# Mutating a minibinder against a Paenibacillus NIPSNAP domain-containing protein

Target sequence: MRKIFVEYKIKSDYREPYLKFMSERIAAYNGQGIRIEWLEGADQAQLFVEIWHNTSEDFYLQLKKERTEELAKPTLWEPFHVWIEGGRAKIHVWEFKQVTPSSK

Starting binder: NEIYRENARLLRLLIRKAREYPEAADVIEEWARLSGFLEFVKKKVSEEEYEELKRLYDELMRIVRELQ

Predicted structure:
Amino acid sequence: MRKIFVEYKIKSDYREPYLKFMSERIAAYNGQGIRIEWLEGADQAQLFVEIWHNTSEDFYLQLKKERTEELAKPTLWEPFHVWIEGGRAKIHVWEFKQVTPSSK
Amino acid sequence: NEIYRENARLLRLLIRKAREYPEAADVIEEWARLSGFLEFVKKKVSEEEYEELKRLYDELMRIVRELQ
């Protein structure tokens, strides 16, 4: 079982468009069978975490490029980088696998 | 106004990319629909700044629609 973790801080002025965009994106991915948990720091306002489920390694590599790199061809994430405190360099994307202890 | 400058830069970038990558037209149009861009910037910038952002936004949408 693999999960993708995305973390970033949103500039306060852009909270409204960010929340609108992300809610629509999460709904679209859910319709494709990809579930996203969308979290904000309980004691750190504007710090957001996404946990992506039902993904593949290829999906992760592409998502990481789209979320963190300046690509020649635009994606839906291109304008997202404007909203990020510290810019795209401060968007962190990791893939984690579930730890499975021996024999359970 | 930093919001004005950031978004003007974004719109100019998207105009350039739409011309270089016509196949991205659907992606740009979907962003425009999902973001509520004009409604948002109208609240955050001066009337003069809004008129310029709207001009750029309308130019972007015209280019995108012609590519579709």

All structures and outcomes here are model-based predictions that no experiment has tested.

## Leu10Thr, Lys17Leu, Tyr21Val and Glu30Lys

With these mutations, is binding tightened or loosened? Greatly loosened, by the look of the prediction. Leu17 lies along target residues Pro74 to Leu76 but cannot reproduce lysine's salt bridge to Glu78 or hydrogen bond to the Leu71 backbone. The smaller Thr10 and Val21 lose the target's Val82 and Ala72, respectively, and Lys30 gives up a salt bridge to its Arg25. The starting binder remains the parent sequence.

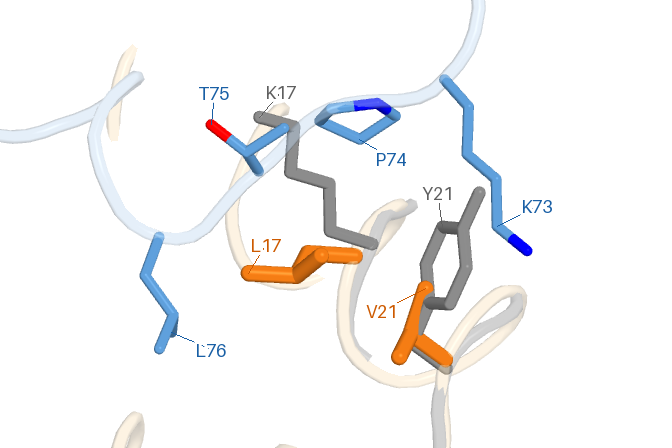
Lys17Leu and Tyr21Val near target Lys73 to Leu76, with the old binder laid onto the new pose (old side chains gray, new orange, target residues blue). The close-ups each come from a single predicted structure, whose polar contacts are dashed; the text counts only contacts that most of the models share.

## Glu6Asp, Leu10Phe and Tyr21Phe

What's the predicted binding outcome of these mutations? An improvement, so this design becomes the parent sequence. Phe10 keeps leucine's contacts with target Pro79 and Val82 and also reaches Glu78, plausibly because its ring covers more surface. Asp6 still bonds to target Lys11 and Tyr14, and Phe21 preserves tyrosine's contacts. The binder's Glu2 and Arg16 also gain salt bridges, to target Lys11 and Glu70, so the credit cannot be assigned.

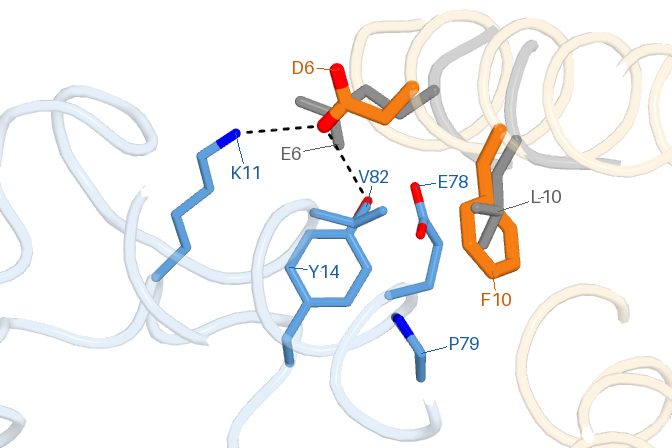
Glu6Asp and Leu10Phe beside target Lys11, Tyr14, Glu78, Pro79 and Val82.

## Asn7Val and Phe10Leu

Does this variant enhance binding? No, it is predicted to reduce binding sharply. Valine cannot make Asn7's hydrogen bond to target Tyr14, and Leu10 falls short of target Glu78. The binder's Glu2 and Arg16 salt bridges also disappear. The parent sequence stays.

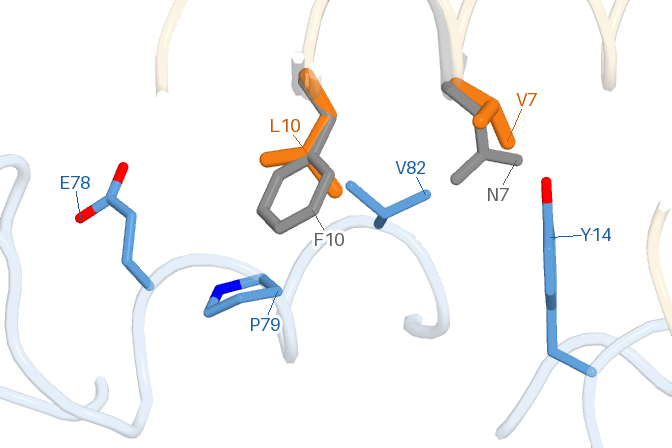
Asn7Val and Phe10Leu beside target Tyr14, Glu78, Pro79 and Val82.

## Glu2Ala and Ser35Ala

Would these mutations make the binder better? Probably not; the model looks worse, and both are dropped. Ala2 has no charge to pair with target Lys11, and the binder's Arg16 parts from target Glu70. Binder position 35 only grazes target Lys20 either way, so the lost salt bridges are the likelier cause.

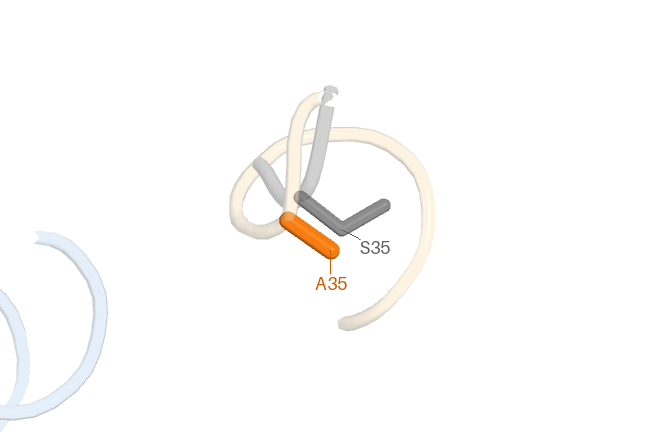
Ser35Ala, with no target residue close enough to be drawn.

## Leu13Phe, Arg16Lys, Phe21Trp and Glu30Asp

Do these mutations strengthen or weaken the modelled complex? They weaken it greatly, and none is kept. Phe13 settles against target Glu78, and Trp21 hydrogen-bonds to the target's Ala72 backbone. However, the binder's Lys17 loses its bonds to target Glu78 and Leu71, Lys16 misses target Glu70, and the shorter Asp30 hardly reaches target Leu76. The added bulk may be displacing Lys17.

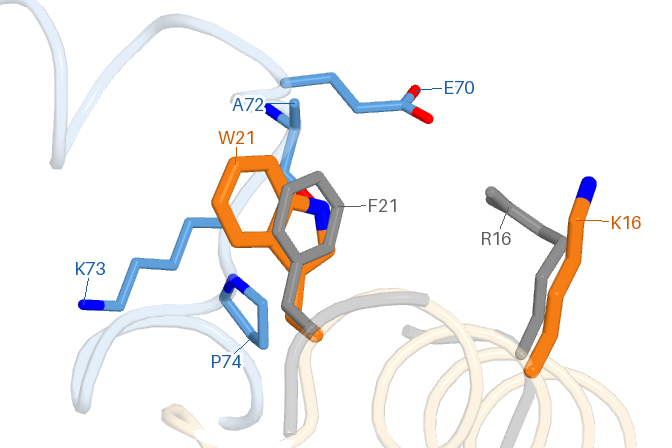
Phe21Trp and Arg16Lys beside target Glu70, Ala72, Lys73 and Pro74.

## Leu13Asn and Glu29Ser

Are these mutations harmful or helpful to the complex? Helpful, in the prediction, and this design is the new parent sequence. Leu13 only brushes the target's acidic Glu70 and Glu78, and neither new residue makes a steady contact. Meanwhile, the binder's Lys17 replaces its Arg16 as Glu70's salt-bridge partner. A small polar residue may suit this charged neighborhood, but the contacts do not clearly explain the gain.

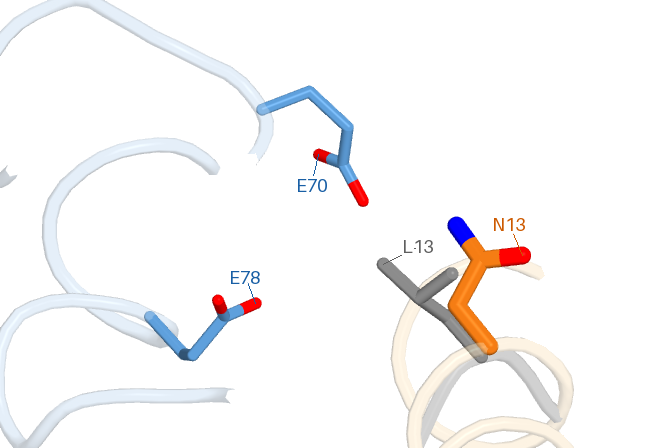
Leu13Asn near target Glu70 and Glu78.

## Asp6Glu and Glu30Gln

With these mutations, is predicted binding tightened or loosened? Seemingly neither, so the parent sequence stands. The longer Glu6 keeps the salt bridge to target Lys11 and hydrogen-bonds to Tyr14, while the binder's Glu2 loses Lys11, perhaps an even trade. Gln30 rests on target Leu76 just as glutamate does.

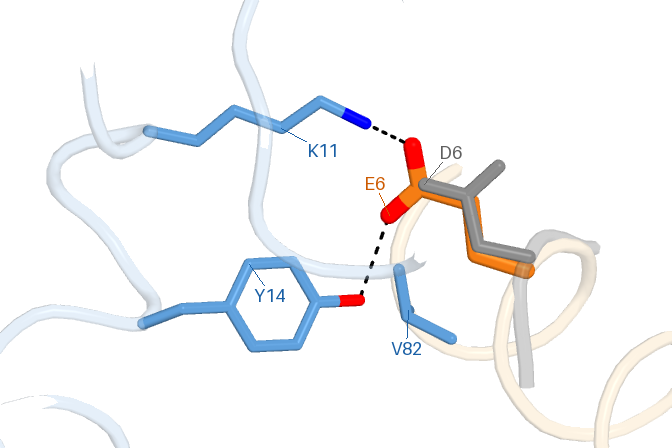
Asp6Glu beside target Lys11, Tyr14 and Val82.

## Asn7Phe, Ile28Val, Glu30Arg and Lys44Met

What's the expected binding outcome here? A reduction, and the design is set aside. Phe7 trades a hydrogen bond to target Tyr14 for nonpolar contact with Tyr14 and Val82. Met44 touches target Asp13 but cannot pair with its charge as lysine does. The shorter Val28 loses target Pro74, and Arg30 brings positive charge near target Arg25. Any of these could contribute.

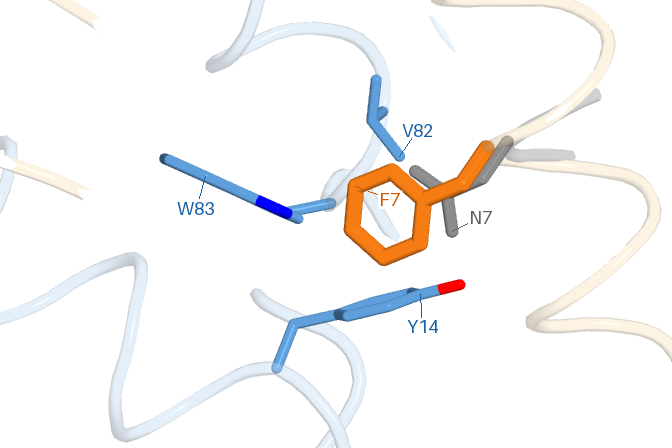
Asn7Phe beside target Tyr14, Val82 and Trp83.

## Asp6Glu, Glu20Ala and Leu34Glu

Does this variant enhance binding? No, predicted binding is essentially unaltered, as is the parent sequence. Glu34 forms a salt bridge with target Arg25 but also approaches the like-charged Glu24, and the effects may cancel. Glu6 again gains target Tyr14 as the binder's Glu2 loses target Lys11. Binder position 20 has no steady contact either way.

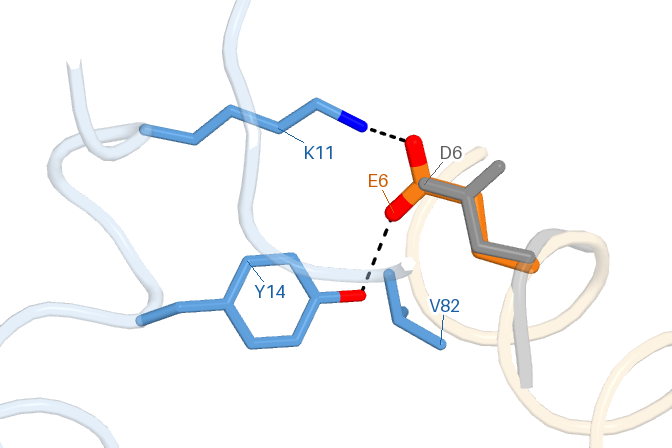
Asp6Glu with target Lys11, Tyr14 and Val82.

## Asp6Glu, Phe21Leu, Glu30Gln and Leu34Glu

Would these mutations make the binder better? Probably, yes; the prediction improves, and all are carried into the parent sequence. Glu6, Gln30 and Glu34 repeat the contacts they make in the neutral designs above. The new ingredient, Leu21, leans on target Lys73 where phenylalanine touches Ala72. That modest shift does not explain the gain, which may depend on the combination.

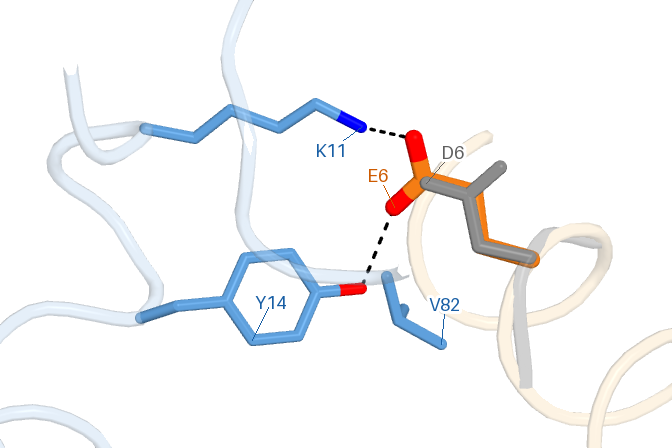
Asp6Glu near target Lys11, Tyr14 and Val82.

## Glu6Lys, Arg16Leu, Val27Phe and Phe40Tyr

Do these mutations strengthen or weaken the predicted complex? They weaken it severely, leaving no reliable placement for the binder, and are discarded. Lys6 puts a positive charge where glutamate pairs with target Lys11, so repulsion is plausible. Phe27 might also crowd target Thr75 and Leu76, which valine sits against. Without a trustworthy structure, these remain guesses.

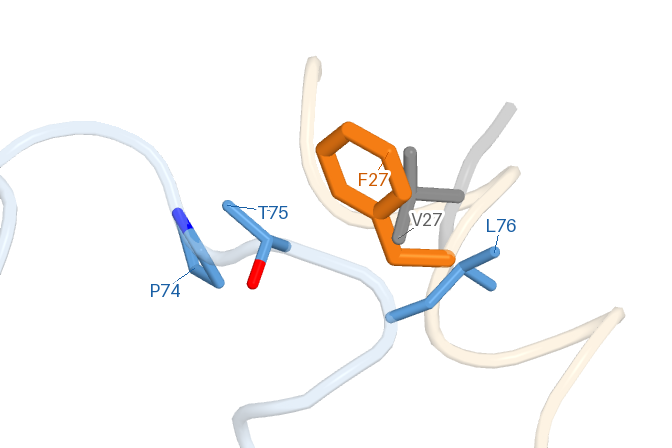
Val27Phe near target Pro74, Thr75 and Leu76.

## Asn13Val, Leu14Val and Glu34Leu

Are these mutations harmful or helpful? Very harmful, according to the model, so none is kept. In the current parent sequence, Asn13 hydrogen-bonds to target Glu70 and Leu14 touches target Pro74; the valines do neither. Leu34 contacts target Glu24 but forfeits the salt bridge to Arg25. Leucine serves at this position in earlier parent sequences, which casts some suspicion on the valines.

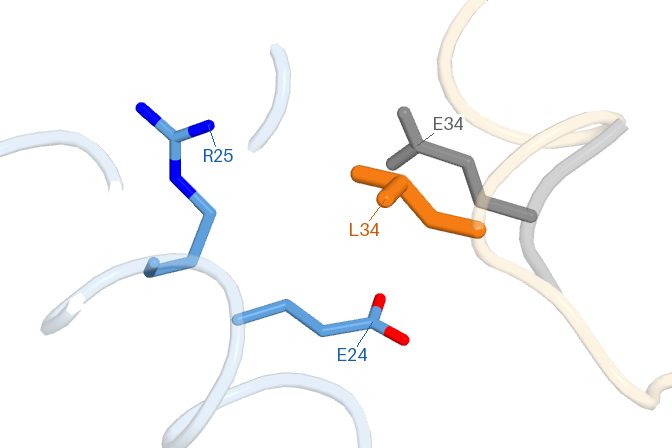
Glu34Leu beside target Glu24 and Arg25.

## Glu6Arg and Phe40Tyr

With this pair, is binding tightened or loosened? Drastically loosened, by the look of a prediction that cannot settle on a bound arrangement. The parent sequence stays. Arg6 again sets positive charge where an acid meets target Lys11. Yet Tyr40 accompanies both charge reversals, and its hydroxyl could disturb the fit against target Tyr14 and Pro17, so the causes cannot be separated.

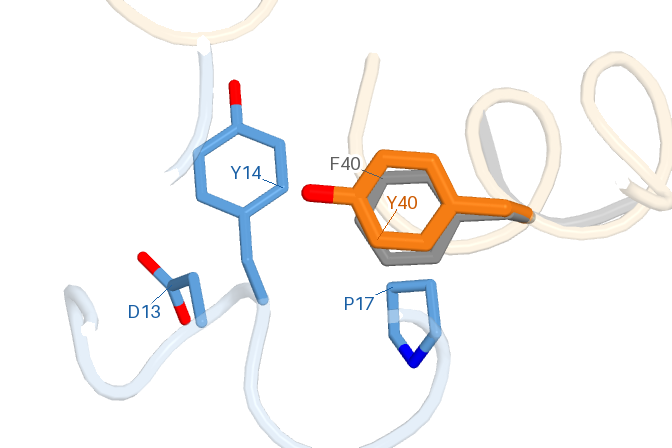
Phe40Tyr near target Asp13, Tyr14 and Pro17, with the variant laid onto the parent sequence's pose.

## Ile3Lys, Glu6Gln, Phe10Ala and Ile28Leu

What's the predicted binding outcome of this set? A large reduction, with no dependable model of the complex, so it is dropped. Gln6 removes the charge facing target Lys11, Ala10 removes the ring covering target Pro79 and Val82, and Lys3 replaces a nonpolar contact with target Asp13 and Tyr14. The binder's first helix probably loses too much support at once.

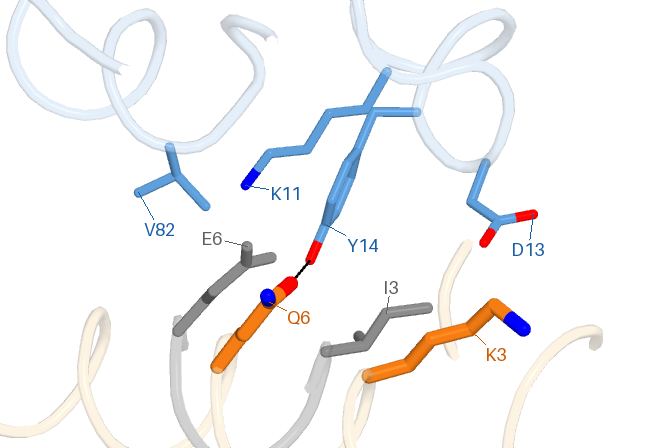
Glu6Gln and Ile3Lys near target Lys11, Asp13, Tyr14 and Val82.

## Arg16Met, Glu23Ile and Glu34Asp

Does this variant enhance binding? No, computed binding falls steeply, and the parent sequence stays. Asp34 keeps the backbone hydrogen bond to target Lys20 but seems too short to reach Arg25. Met16 loses a faint contact with target Glu70, while Ile23 still meets target Lys73. The binder's Leu14 and Lys43 also lose target Pro74 and Glu16, suggesting a wider disturbance.

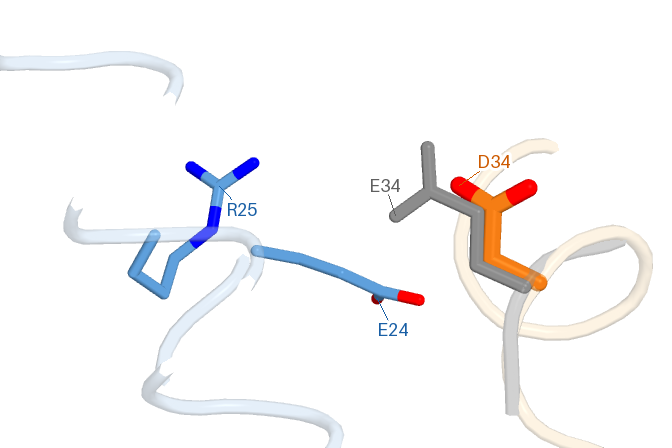
Glu34Asp beside target Glu24 and Arg25.

## Asn13Ser, Leu21Asn, Ser29Glu and Leu67Asn

Would these mutations make the binder better? Probably not; the prediction looks unchanged, and they are not adopted. Ser13 loses the hydrogen bond to target Glu70, while Asn21 gains one to the target's Ala72 backbone and touches Lys73 and Pro74, perhaps compensating. Binder positions 29 and 67 have no lasting target contact before or after.

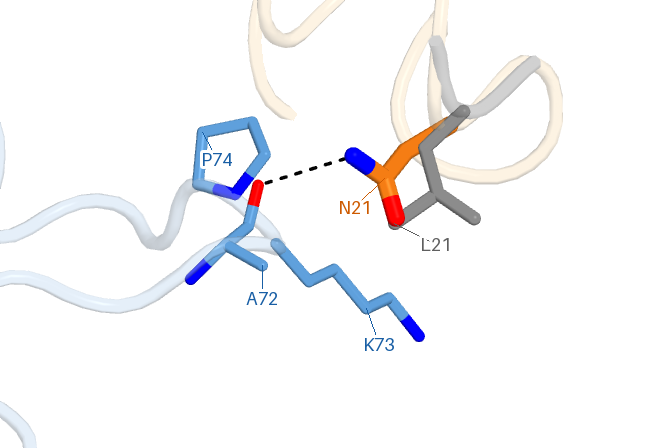
Leu21Asn beside target Ala72, Lys73 and Pro74.

## Phe10Gln, Leu21Tyr, Phe40Ile and Lys43Leu

Do these mutations strengthen or weaken the modelled complex? They weaken it greatly and are discarded. Gln10 hydrogen-bonds to the target's Glu78 backbone but abandons Pro79. Ile40 keeps target Pro17 but loses Tyr14, and Leu43 cannot replace lysine's salt bridge to target Glu16. Tyr21 spreads over target Ala72 to Pro74, apparently too little to offset these losses.

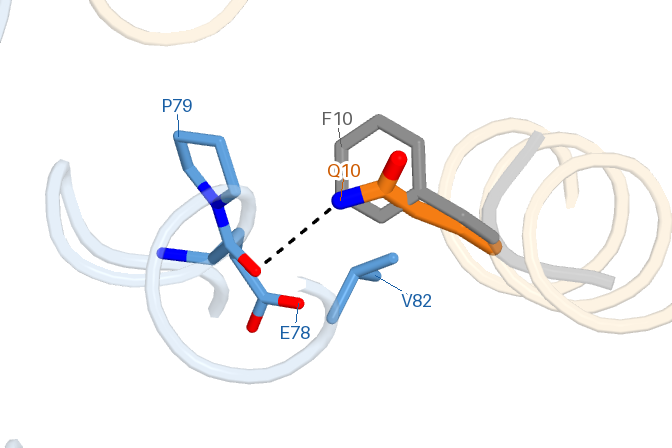
Phe10Gln beside target Glu78, Pro79 and Val82.

## Lys17Tyr and Ile28Val

Is this pair harmful or helpful? Harmful, in the prediction, so the parent sequence stays. Tyr17 preserves the hydrogen bond to the target's Leu71 backbone but, being uncharged, loses the salt bridges to Glu70 and Glu78. Val28 again falls short of target Pro74. Lost charge pairing and thinner packing may both matter.

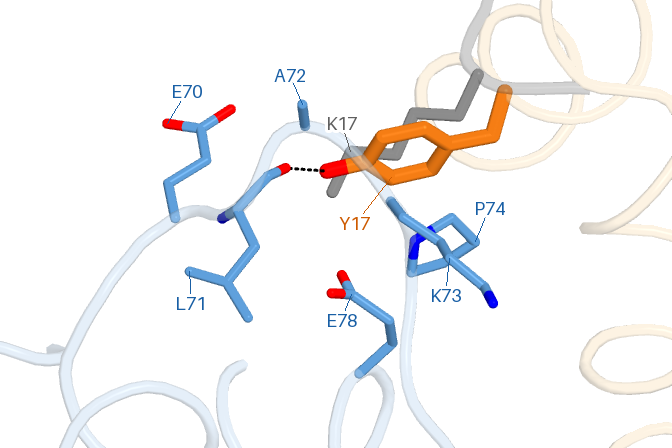
Lys17Tyr beside target Glu70 to Pro74 and Glu78.

## Leu14Trp and Leu21Trp

With these mutations, is predicted binding tightened or loosened? Seemingly neither, and they are not kept. Trp14 extends from target Pro74 to Glu78 and Pro79, hydrogen-bonding to Glu78. Trp21 covers target Ala72 to Pro74 and bonds to the Ala72 backbone. There is evidently room for both rings, but the contacts do not explain why they bring no gain.

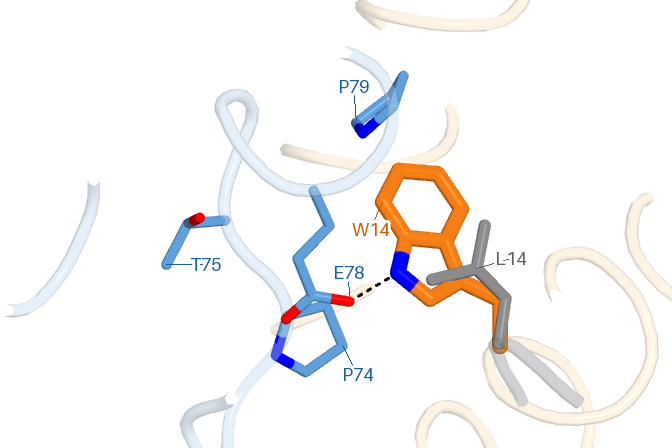
Leu14Trp beside target Pro74, Thr75, Glu78 and Pro79.

## The resulting binder

The best design is the one made with Asp6Glu, Phe21Leu, Glu30Gln and Leu34Glu. Its interface is confidently modelled, and it is predicted to bind far better than the starting binder, from which it differs by Leu10Phe, Leu13Asn, Tyr21Leu, Glu29Ser, Glu30Gln and Leu34Glu.

Final sequence: NEIYRENARFLRNLIRKARELPEAADVISQWARESGFLEFVKKKVSEEEYEELKRLYDELMRIVRELQ

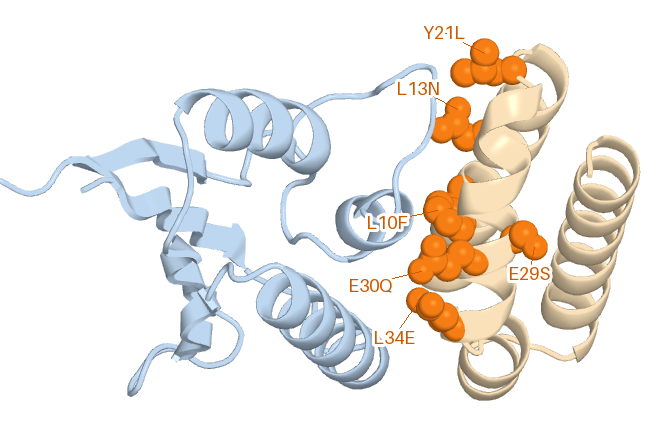
The whole final complex, with the target pale blue, the binder pale orange and side chains that differ from the start as orange spheres.

## What this target wants from a binder

Every design combines mutations, so preferences at single positions are inferences. On the binder's first helix, the predictions favor an acid at 6 facing target Lys11, Asn7 bonding to target Tyr14, and Phe10 covering target Pro79 and Val82. They also favor a small polar residue at 13 and Lys17 reaching target Glu70, Glu78 and the Leu71 backbone.

Further along, they favor the binder's Val27, Ile28 and Trp31 against the target's Pro74 to Pro79 stretch, Phe40 against target Tyr14 and Pro17, and Lys43 and Lys44 paired with target Glu16 and Asp13. Near target Arg25, the binder's Glu34 fares better than aspartate, although it brings no clear gain without Leu21 and Gln30. Binder position 21 tolerates varied side chains, and 29 makes no steady contact.

The predictions disfavor removing the binder's charges at 6, 17, 43 or 44, shrinking its residues at 10, 14 or 28, and putting positive charge at 6 or 30, near target Lys11 and Arg25. Extra bulk and new contacts do not by themselves improve predicted binding.